# An antibody Fv against a DNA packaging protein

The starting design is an antibody Fv that sits across helices and a neighbouring loop of its target, a QLRG-family DNA packaging protein from Negativicutes.

Starting design: VH: QVQLVQSGAEVKKPGASVKVSCKASGYTFTDYGIHWVRQAPGQGLEWMGRIRPYDGDTKYAPRLQDRVTMTRDTSTSTVYMELSSLRSEDTAVYYCARDLENYLYALAVWGQGTTVTVSS VL: DVVMTQSPLSLPVTLGQPASISCKSSQSLYLNGYGNFLNWFQQRPGQSPRRLIYKASNRASGVPDRFSGSGSGTDFTLKISRVEAEDVGVYYCMQDLYYPFTFGQGTRLEIK

Target: MILEELKNYLRTDSNEDDPLIERLAEIADSYIRNSVSNYDEKMKNSDFVKLSDMAKLAIVAELYENRNDTKQQDYSFTIRSIIEQLKWSY

Here is the predicted structure of the unmutated complex.
């Protein structure tokens, strides 16, 4: 997933946050890989890839929107639901 | 017993290239990022970039981006850093270092360092 | 690039006394859900650097409890409760939130 796709999803035109957005994408990848066993094997399935990319976008958006918030919260129900599907449906 | 063992010292002339190796052992090589950091004599530390061994993805410091290349060989659990168009100011100790957990919290474990001397 | 500014740059300390090193970043290192991306390293004379603290306050494995880190956002502190002879060296802070990762200038700790 490239930076421009992430920025379109986040609805940002500025380059000011580009270094942060790239890092958030890495953090999201790390979260998904740590949550899902056999991740590399599952990535061979195109439906898994699509759902994983959807989870990544959602995580990046949540981290970006909440980046200044001091109250730590779990990821949204939608994100957690997608992660459970990635864990068990493939 | 996590270990990062680097190749030996190098002496190079200006304009040449150097390729330093970093062999990993004691853990699953593809699970952690490897970074390169250099230190010129009497100076501080400079982050050069990192590679993700599982897919080879790289990120380089902008000051070095046109001269540095990082690669890996998963069959030997080894990362390589190549710096081209060497100048005298590239004289430094070059370190490899590993992330703490799954590509987060950098520089948890360090190699022994490789001295590269660039002199005419 | 995020600028990391350490003070003092030179820190002579009497054995057994406390030491304190400040690190300030030009941007906040805080990320909601993950804490602060601030690290402290020790480099003893002639050795590779070794990580002391990550996430601003977490001691790395094998680091004595006389080392502690604190702070949040842009202001961070490394403390040594009682300096020992083996603590001589240079101490660096580093941020790992924004590429490129950047270090402070270093603080040289010496026994006076």
């Amino acid at each position: 997933m490239i930076l421009e796709e992430l920025k379109n999803y986040l609805r940002t035109d500025s380059n000011e946050d580009d270094p942060l957005i790239e890092r958030l994408a890495e953090i999201a990848d790390s979260y998904i890989r740590n949550s899902v066993s056999n991740y590399d094997e599952k990535m061979k399935n195109s439906d898994f890839v699509k759902l994983s990319d959807m989870a990544k976008l959602a995580i990046v958006a949540e981290l970006y929107e909440n980046r200044n918030d001091t109250k730590q919260q779990d990821y949204s129900f939608t994100i957690r639901s997608i992660i459970e599907q990635l864990k068990w449906s493939y | 017993q996590v270990q990062l063992v680097q190749s030996g010292a190098e002496v190079k002339k200006p304009g040449a290239s150097v390729k330093v190796s970093c062999k990993a052992s004691g853990y699953t090589f593809t699970d952690y990022g490897i970074h390169w950091v250099r230190q010129a004599p009497g100076q501080g530390l400079e982050w050069m970039g990192r590679i993700r061994p599982y897919d080879g993805d790289t990120k380089y410091a902008p000051r070095l981006q046109d001269r540095v290349t990082m690669t890996r060989d998963t069959s030997t659990s080894t990362v390589y850093m190549e710096l081209s168009s060497l100048r005298s100011e590239d004289t430094a100790v070059y370190y490899c270092a590993r992330d703490l957990e799954n590509y987060l919290y950098a520089l948890a474990v360090w190699g022994q360092g490789t001295t590269v001397t660039v002199s005419s | 690039d995020v600028v990391m500014t350490q003070s003092p740059l030179s820190l002579p300390v009497t054995l057994g006394q406390p030491a304190s090193i400040s690190c300030k970043s030009s941007q906040s290192l805080y990320l909601n859900g993950y804490g602060n991306f601030l690290n402290w390293f020790q480099q003893r004379p002639g050795q590779s650097p070794r990580r002391l603290i990550y996430k601003a306050s977490n001691r790395a494995s094998g680091v004595p409890d006389r080392f502690s880190g604190s702070g949040s956002g842009t202001d961070f502190t490394l403390k040594i409760s009682r300096v020992e002879a083996e603590d001589v060296g240079v101490y660096y802070c580093m941020q790992d939130l924004y590429y490129p990762f950047t270090f402070g200038q270093g603080t040289r700790l010496e026994i006076k």

Antibody residues carry H: or L: for the heavy or light chain and are numbered sequentially along each; target residues have no prefix. In CDR-H2, H:R50, H:R52 and H:K59 form salt bridges with E26, D29 and E22, respectively. CDR-H3 meets I27, S30 and N34, while CDR-L3 covers L20, R23 and E26. CDR-L1 reaches from L24, I27 and L63 to the loop around D69.

All structures here, and all verdicts on whether binding rises, falls or holds, come from computation rather than measurement. Each step makes substitutions in the parent, the best design so far.

## Y to L at position L:99

Is binding better after this CDR-L3 substitution, or not?

Prediction: Better, yes, and the variant becomes the parent. Tyrosine lies against R23 and E26 and hydrogen-bonds to E26. Leucine instead rests on E22 and makes a backbone-to-backbone hydrogen bond with P19. L:D96 gains a salt bridge to R23, while H:K59 loses its bridge to E22. The smaller side chain may let the loop settle more comfortably against the helix.

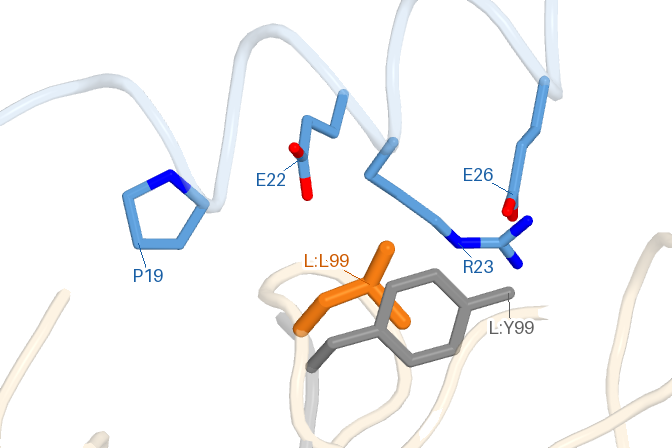
Y (gray) to L (orange) at position L:99, with target residues P19, E22, R23 and E26 in blue. These views use one predicted model apiece and draw its polar contacts as dashes; the text goes by what most predictions agree on, which may be fewer bonds.

## Y to M at position L:98

Is methionine here beneficial, detrimental or neutral?

Prediction: Neutral, so the parent stays. Both side chains cover P19 and L20, suggesting that this nonpolar patch needs no aromatic ring. L:L99 loses its contacts with P19 and E22 at no evident cost.

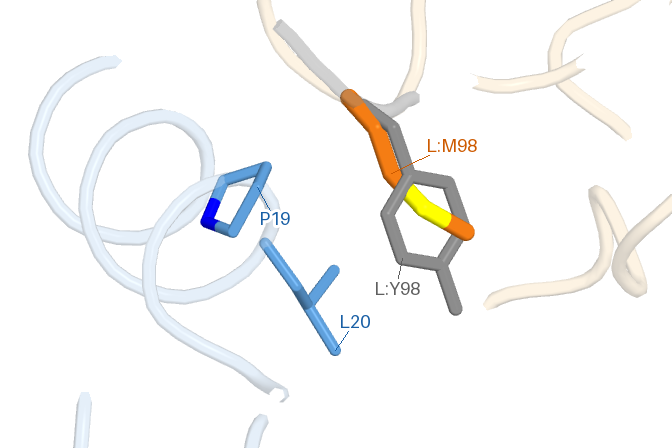
Y to M at position L:98, beside P19 and L20.

## R to W at position H:52 and L to T at position L:97

How does this variant stack up against the parent on binding?

Prediction: Behind it. Tryptophan gives up arginine's salt bridge to D29 and finds no lasting contact. Threonine, smaller and more polar than leucine, only grazes L20, where leucine sits snugly. Either loss could be responsible.

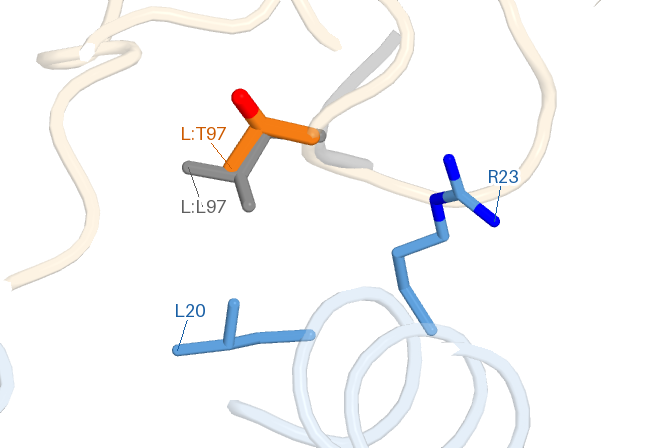
L to T at position L:97, beside L20 and R23.

## R to H at position H:52 and Y to P at position L:34

Would this pair disrupt binding to the target?

Prediction: Yes, binding is weakened. Histidine, short and mostly uncharged, drops the D29 bridge. In CDR-L1, tyrosine contacts I27 and L63 and hydrogen-bonds to Y75, whereas proline keeps only L63. New contacts elsewhere apparently fail to compensate, and the two substitutions' effects cannot be separated.

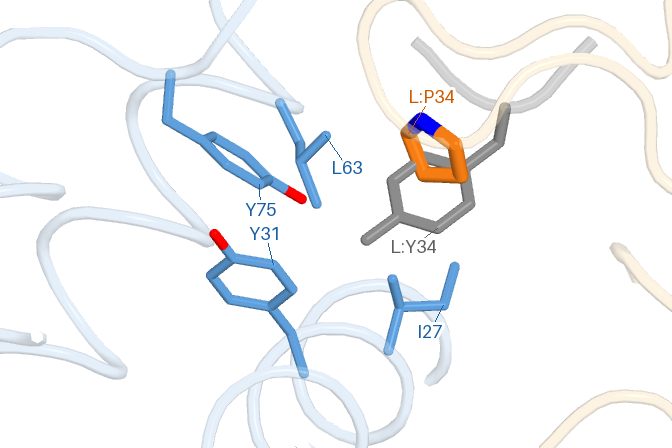
Y to P at position L:34, among I27, Y31, L63 and Y75.

## N to K at position L:32

Would this variant be preferred over the parent for engaging the target?

Prediction: No, the parent binds better. Asparagine leans on D69 and hydrogen-bonds to the K71 backbone. Lysine trades that bond for a salt bridge to D69 and contact with K71 and Q73, while L:L31 leaves R67. A charge pair on a loop may be worth less than asparagine's compact fit.

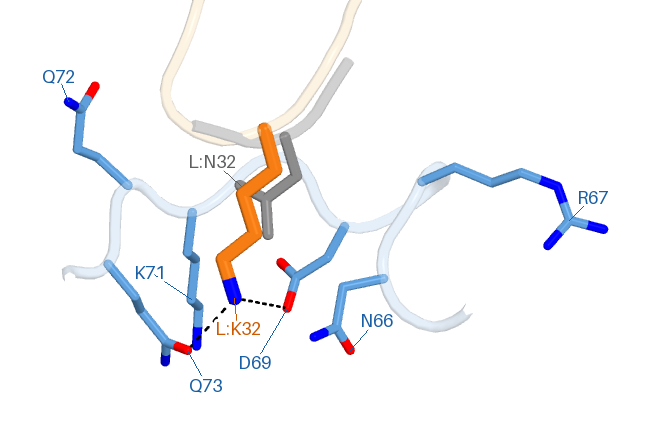
N to K at position L:32, near R67, D69, K71 and Q73.

## Y to L at position L:34 and D to P at position L:96

Does binding improve after these substitutions, or not?

Prediction: It does not; it is far worse. Leucine touches L63 and Y75 but lacks tyrosine's I27 contact and hydrogen bond to Y75. Proline preserves aspartate's backbone hydrogen bond to R23 but has no charge for the salt bridge. Nearby, L:L97 leaves L20 and L:Y98 leaves P19. With both loops altered, neither substitution can take sole blame.

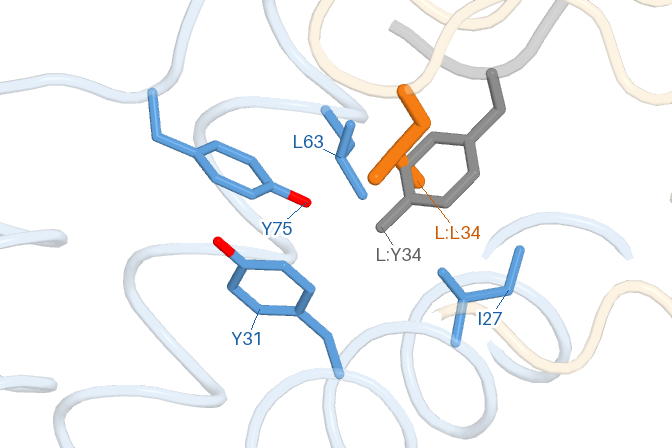
Y to L at position L:34, among I27, Y31, L63 and Y75.

## N to G at position L:32 and Y to L at position L:34

Which label fits this pair: beneficial, detrimental or neutral?

Prediction: Strongly detrimental. Glycine exchanges asparagine's D69 and K71 contacts for a backbone hydrogen bond with R67, and leucine retains only L63. Trimming both side chains plausibly loosens the grip of CDR-L1, though the share of each is unknown.

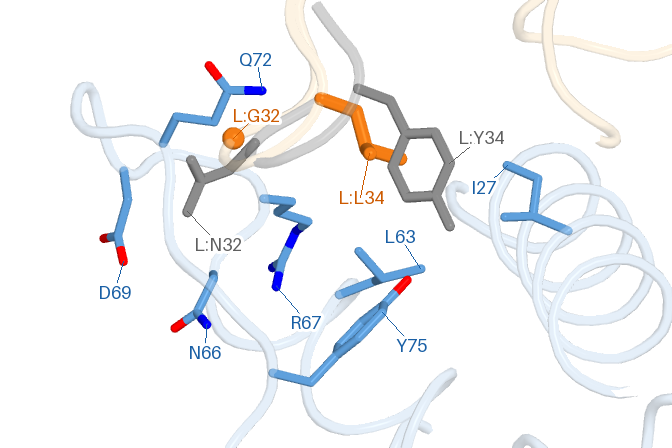
N to G at position L:32 and Y to L at position L:34, with I27, L63, R67, D69 and Y75.

## Y to R at position L:30

How does arginine here compare with the parent on binding?

Prediction: Roughly level, so tyrosine stays. Tyrosine only brushes R67, D69 and T70. Arginine hydrogen-bonds to the D69 backbone and lies against T70, but these added contacts bring no clear advantage.

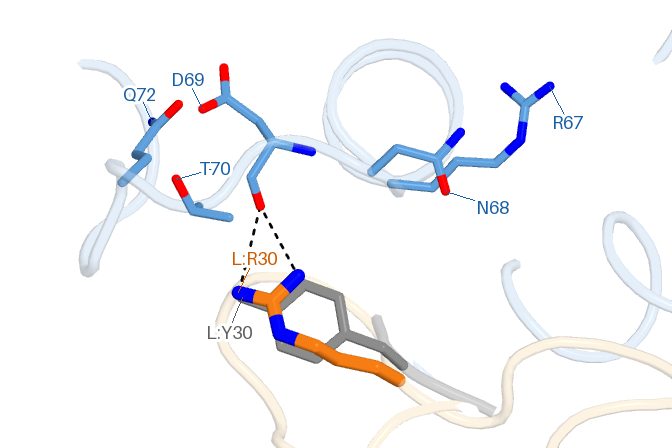
Y to R at position L:30, near R67, D69 and T70.

## N to T at position H:102

Would this CDR-H3 substitution disrupt binding?

Prediction: No, binding looks undisturbed, and the parent is kept. Threonine maintains the backbone hydrogen bond to S30 but loses asparagine's hydrogen bond and packing with N34. Either N34 contributes little, or the returning bridge between H:K59 and E22 offsets the loss.

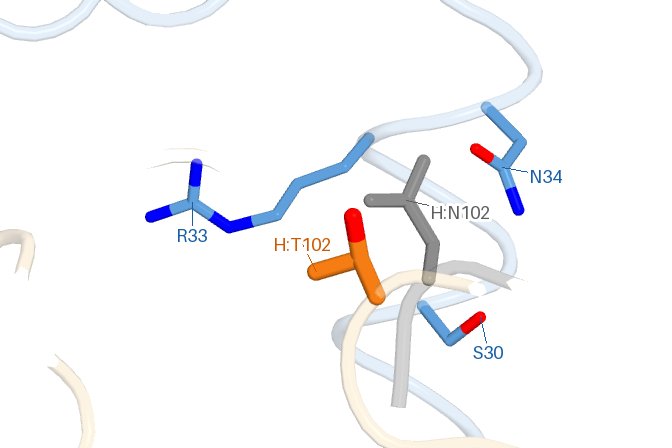
N to T at position H:102, beside S30, R33 and N34.

## Y to W at position L:30

Would tryptophan be preferred over the parent's tyrosine for engaging the target?

Prediction: No; neither binds better. Like arginine, tryptophan turns a glancing contact into a hydrogen bond with the D69 backbone. Such different side chains faring alike suggests a tolerant position.

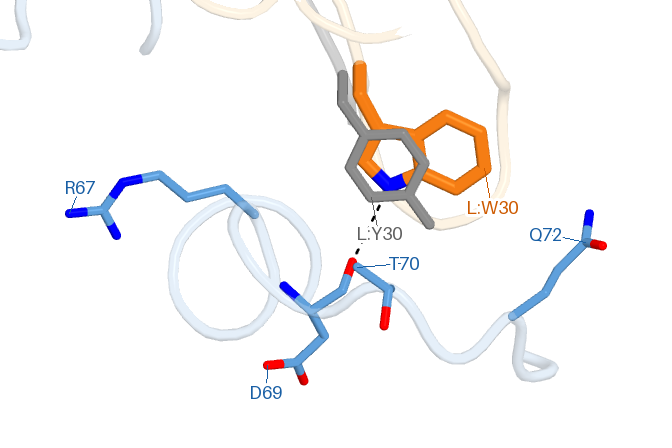
Y to W at position L:30, near R67, D69, T70 and Q72.

## L to N at position H:100 and L to H at position L:99

Is binding better with this pair, or not?

Prediction: Better, yes, and both substitutions pass into the parent. Histidine keeps leucine's P19 backbone bond and E22 contact, and adds what tyrosine offers: contact with R23 and E26 and a hydrogen bond to E26. H:K59 regains E22, though L:D96 loses its R23 bridge. Neither residue at H:100 touches the target consistently, but an indirect effect through CDR-H3 is possible, so the gain belongs to the pair.

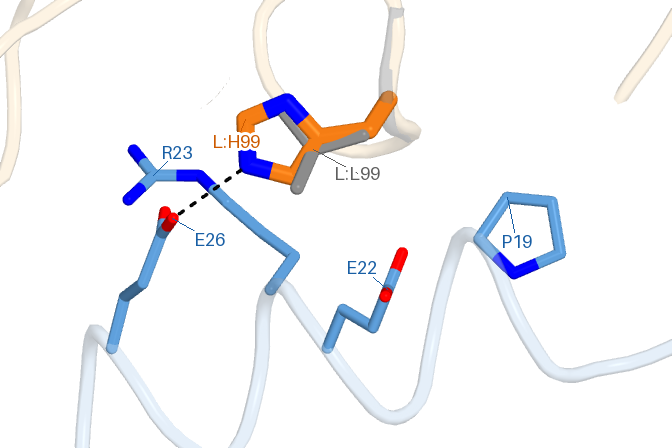
L to H at position L:99, beside P19, E22, R23 and E26.

## Y to L at position L:34

On its own, is this substitution beneficial, detrimental or neutral?

Prediction: Detrimental, by a wide margin. Leucine still reaches I27 and L63 but loses both the packing and the hydrogen bond with Y75. H:L104 also slips off I27, and L:H99 loses its P19 bond. Hydrophobicity alone seems insufficient here.

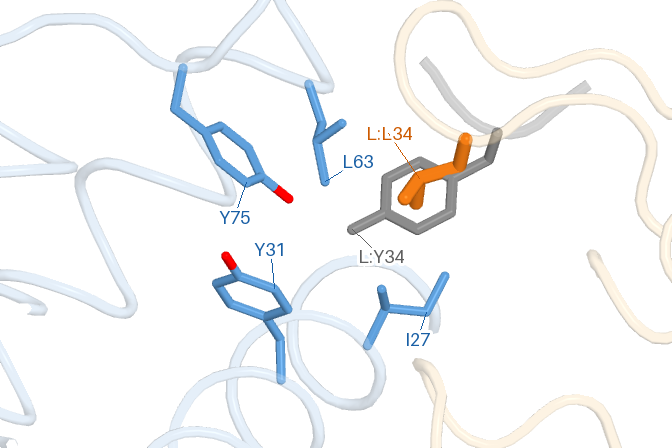
Y to L at position L:34, among I27, Y31, L63 and Y75.

## H to Y at position L:99

Where does a return to tyrosine stand against the parent on binding?

Prediction: Behind it. Tyrosine matches histidine at R23 and E26 but lacks the E22 contact and the P19 backbone bond. Because H:N100 stays in place, this step isolates histidine's advantage over tyrosine, perhaps because the smaller ring fits closer to the helix.

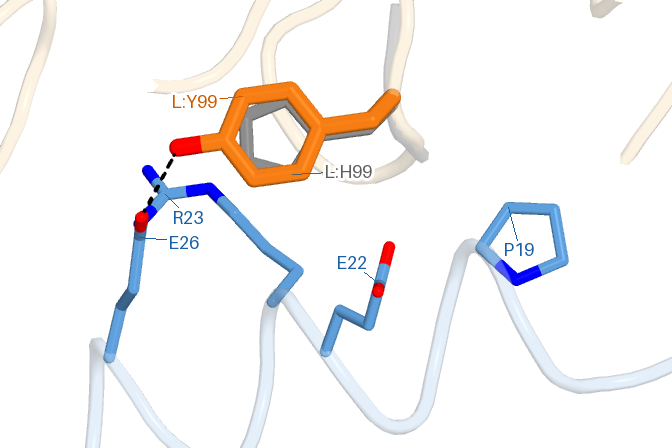
H to Y at position L:99, beside P19, E22, R23 and E26.

## R to N at position H:50

Would this CDR-H2 substitution disrupt binding?

Prediction: Yes, binding suffers. Arginine forms a salt bridge with E26, which the short, neutral asparagine scarcely reaches. The bridge from H:K59 to E22 goes too. This acidic stretch of helix appears to favor a long, positive partner.

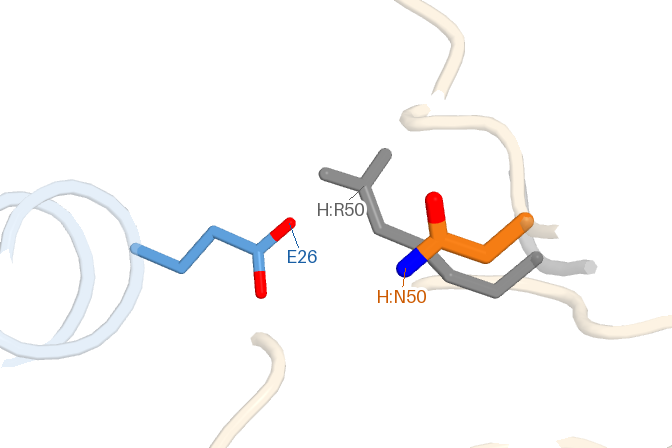
R to N at position H:50, opposite E26.

## Y to E at position L:34

Would the glutamate variant be preferred over the parent?

Prediction: No, the parent binds far better. Glutamate still contacts I27 and hydrogen-bonds to Y75, but misses L63, and L:N32 loses hold of R67 and Q72. Placing a charge among hydrophobic residues is probably costly, and the hydrogen bond does not rescue it.

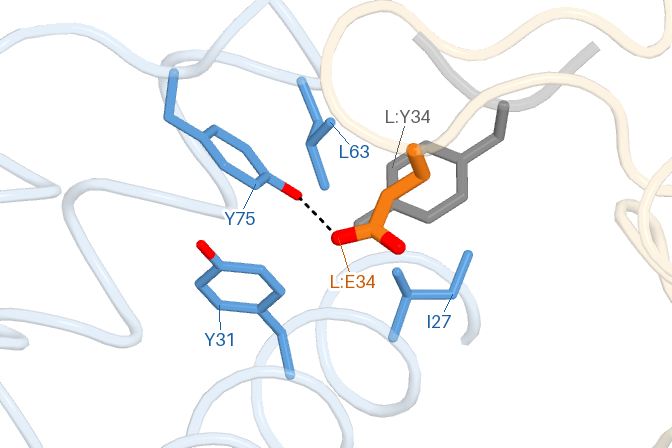
Y to E at position L:34, among I27, Y31, L63 and Y75.

## R to E at position H:50

Is binding better after this charge reversal, or not?

Prediction: Not better; it is worse. The salt bridge gives way to a negative charge close to E26, and H:K59 again loses E22. Repulsion may contribute, but since asparagine also falls behind, the missing arginine bridge is the likelier common cause.

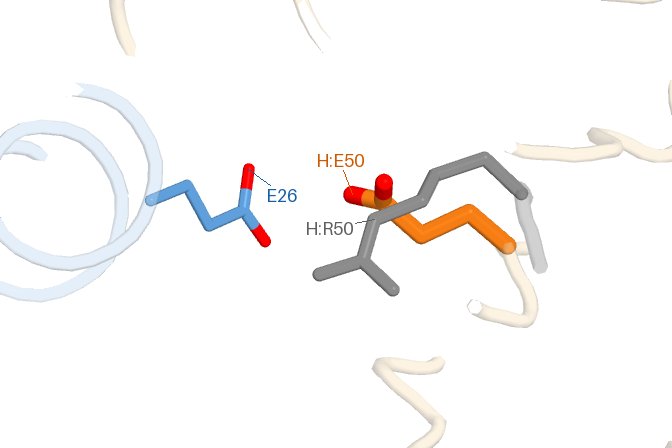
R to E at position H:50, opposite E26.

## F to W at position L:37

Is the larger ring beneficial, detrimental or neutral?

Prediction: Neutral, so phenylalanine stays. Both rings rest against I27, while contacts elsewhere shift in both directions. There seems to be room for extra bulk but no reward for it.

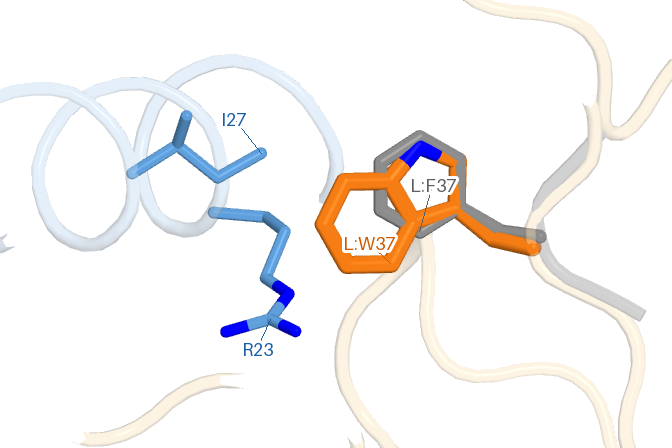
F to W at position L:37, beside R23 and I27.

## G to L at position L:33

How does this CDR-L1 variant stack up against the parent on binding?

Prediction: Ahead of it, and the substitution is kept. Glycine hardly meets Q72, whereas leucine lies along Q72, Q73, D74 and Y75. L:Y30 also settles against N68 and T70. Covering more of this loop probably outweighs the polar contacts lost, including the bond from L:N32 to the K71 backbone.

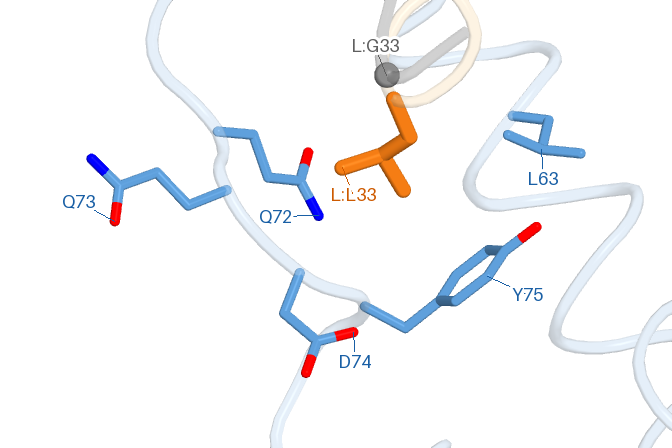
G to L at position L:33, with L63, Q72, Q73, D74 and Y75.

## What does this target want from a binder?

The best design carries L to N at position H:100, G to L at position L:33 and Y to H at position L:99. It is predicted to bind far better than the start, with a confidently modelled interface.

Final design: VH: QVQLVQSGAEVKKPGASVKVSCKASGYTFTDYGIHWVRQAPGQGLEWMGRIRPYDGDTKYAPRLQDRVTMTRDTSTSTVYMELSSLRSEDTAVYYCARDNENYLYALAVWGQGTTVTVSS VL: DVVMTQSPLSLPVTLGQPASISCKSSQSLYLNLYGNFLNWFQQRPGQSPRRLIYKASNRASGVPDRFSGSGSGTDFTLKISRVEAEDVGVYYCMQDLYHPFTFGQGTRLEIK

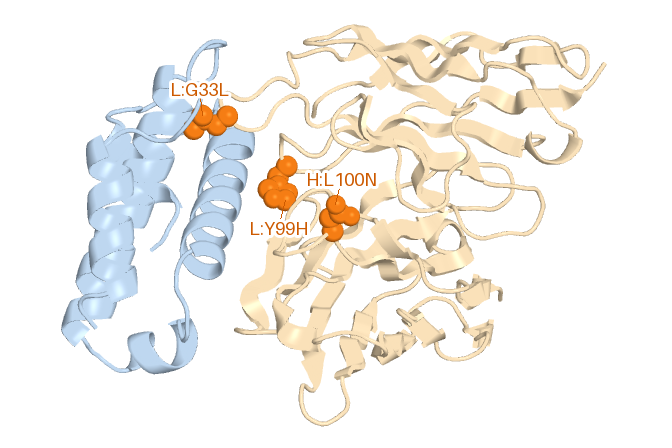
The whole final complex, with the target pale blue, the binder pale orange and side chains that differ from the start as orange spheres.

The predictions favor, above all, tyrosine at L:34, which combines a ring against I27 and L63 with a hydrogen bond to Y75. Beside it they favor leucine at L:33 and asparagine at L:32 to engage the target's loop. Along the helix they prefer histidine at L:99, tested only alongside asparagine at H:100, and arginine at H:50 facing E26. Arginine at H:52, aspartate at L:96 and leucine at L:97 look worth keeping, although that evidence comes only from paired substitutions.

Positions L:30, L:37, L:98 and H:102 accept the replacements tried without predicted gain. The predictions disfavor leucine or glutamate at L:34, lysine at L:32, tyrosine at L:99 and removing the positive charge opposite E26. A new hydrogen bond or salt bridge is not, by itself, reason to expect tighter binding.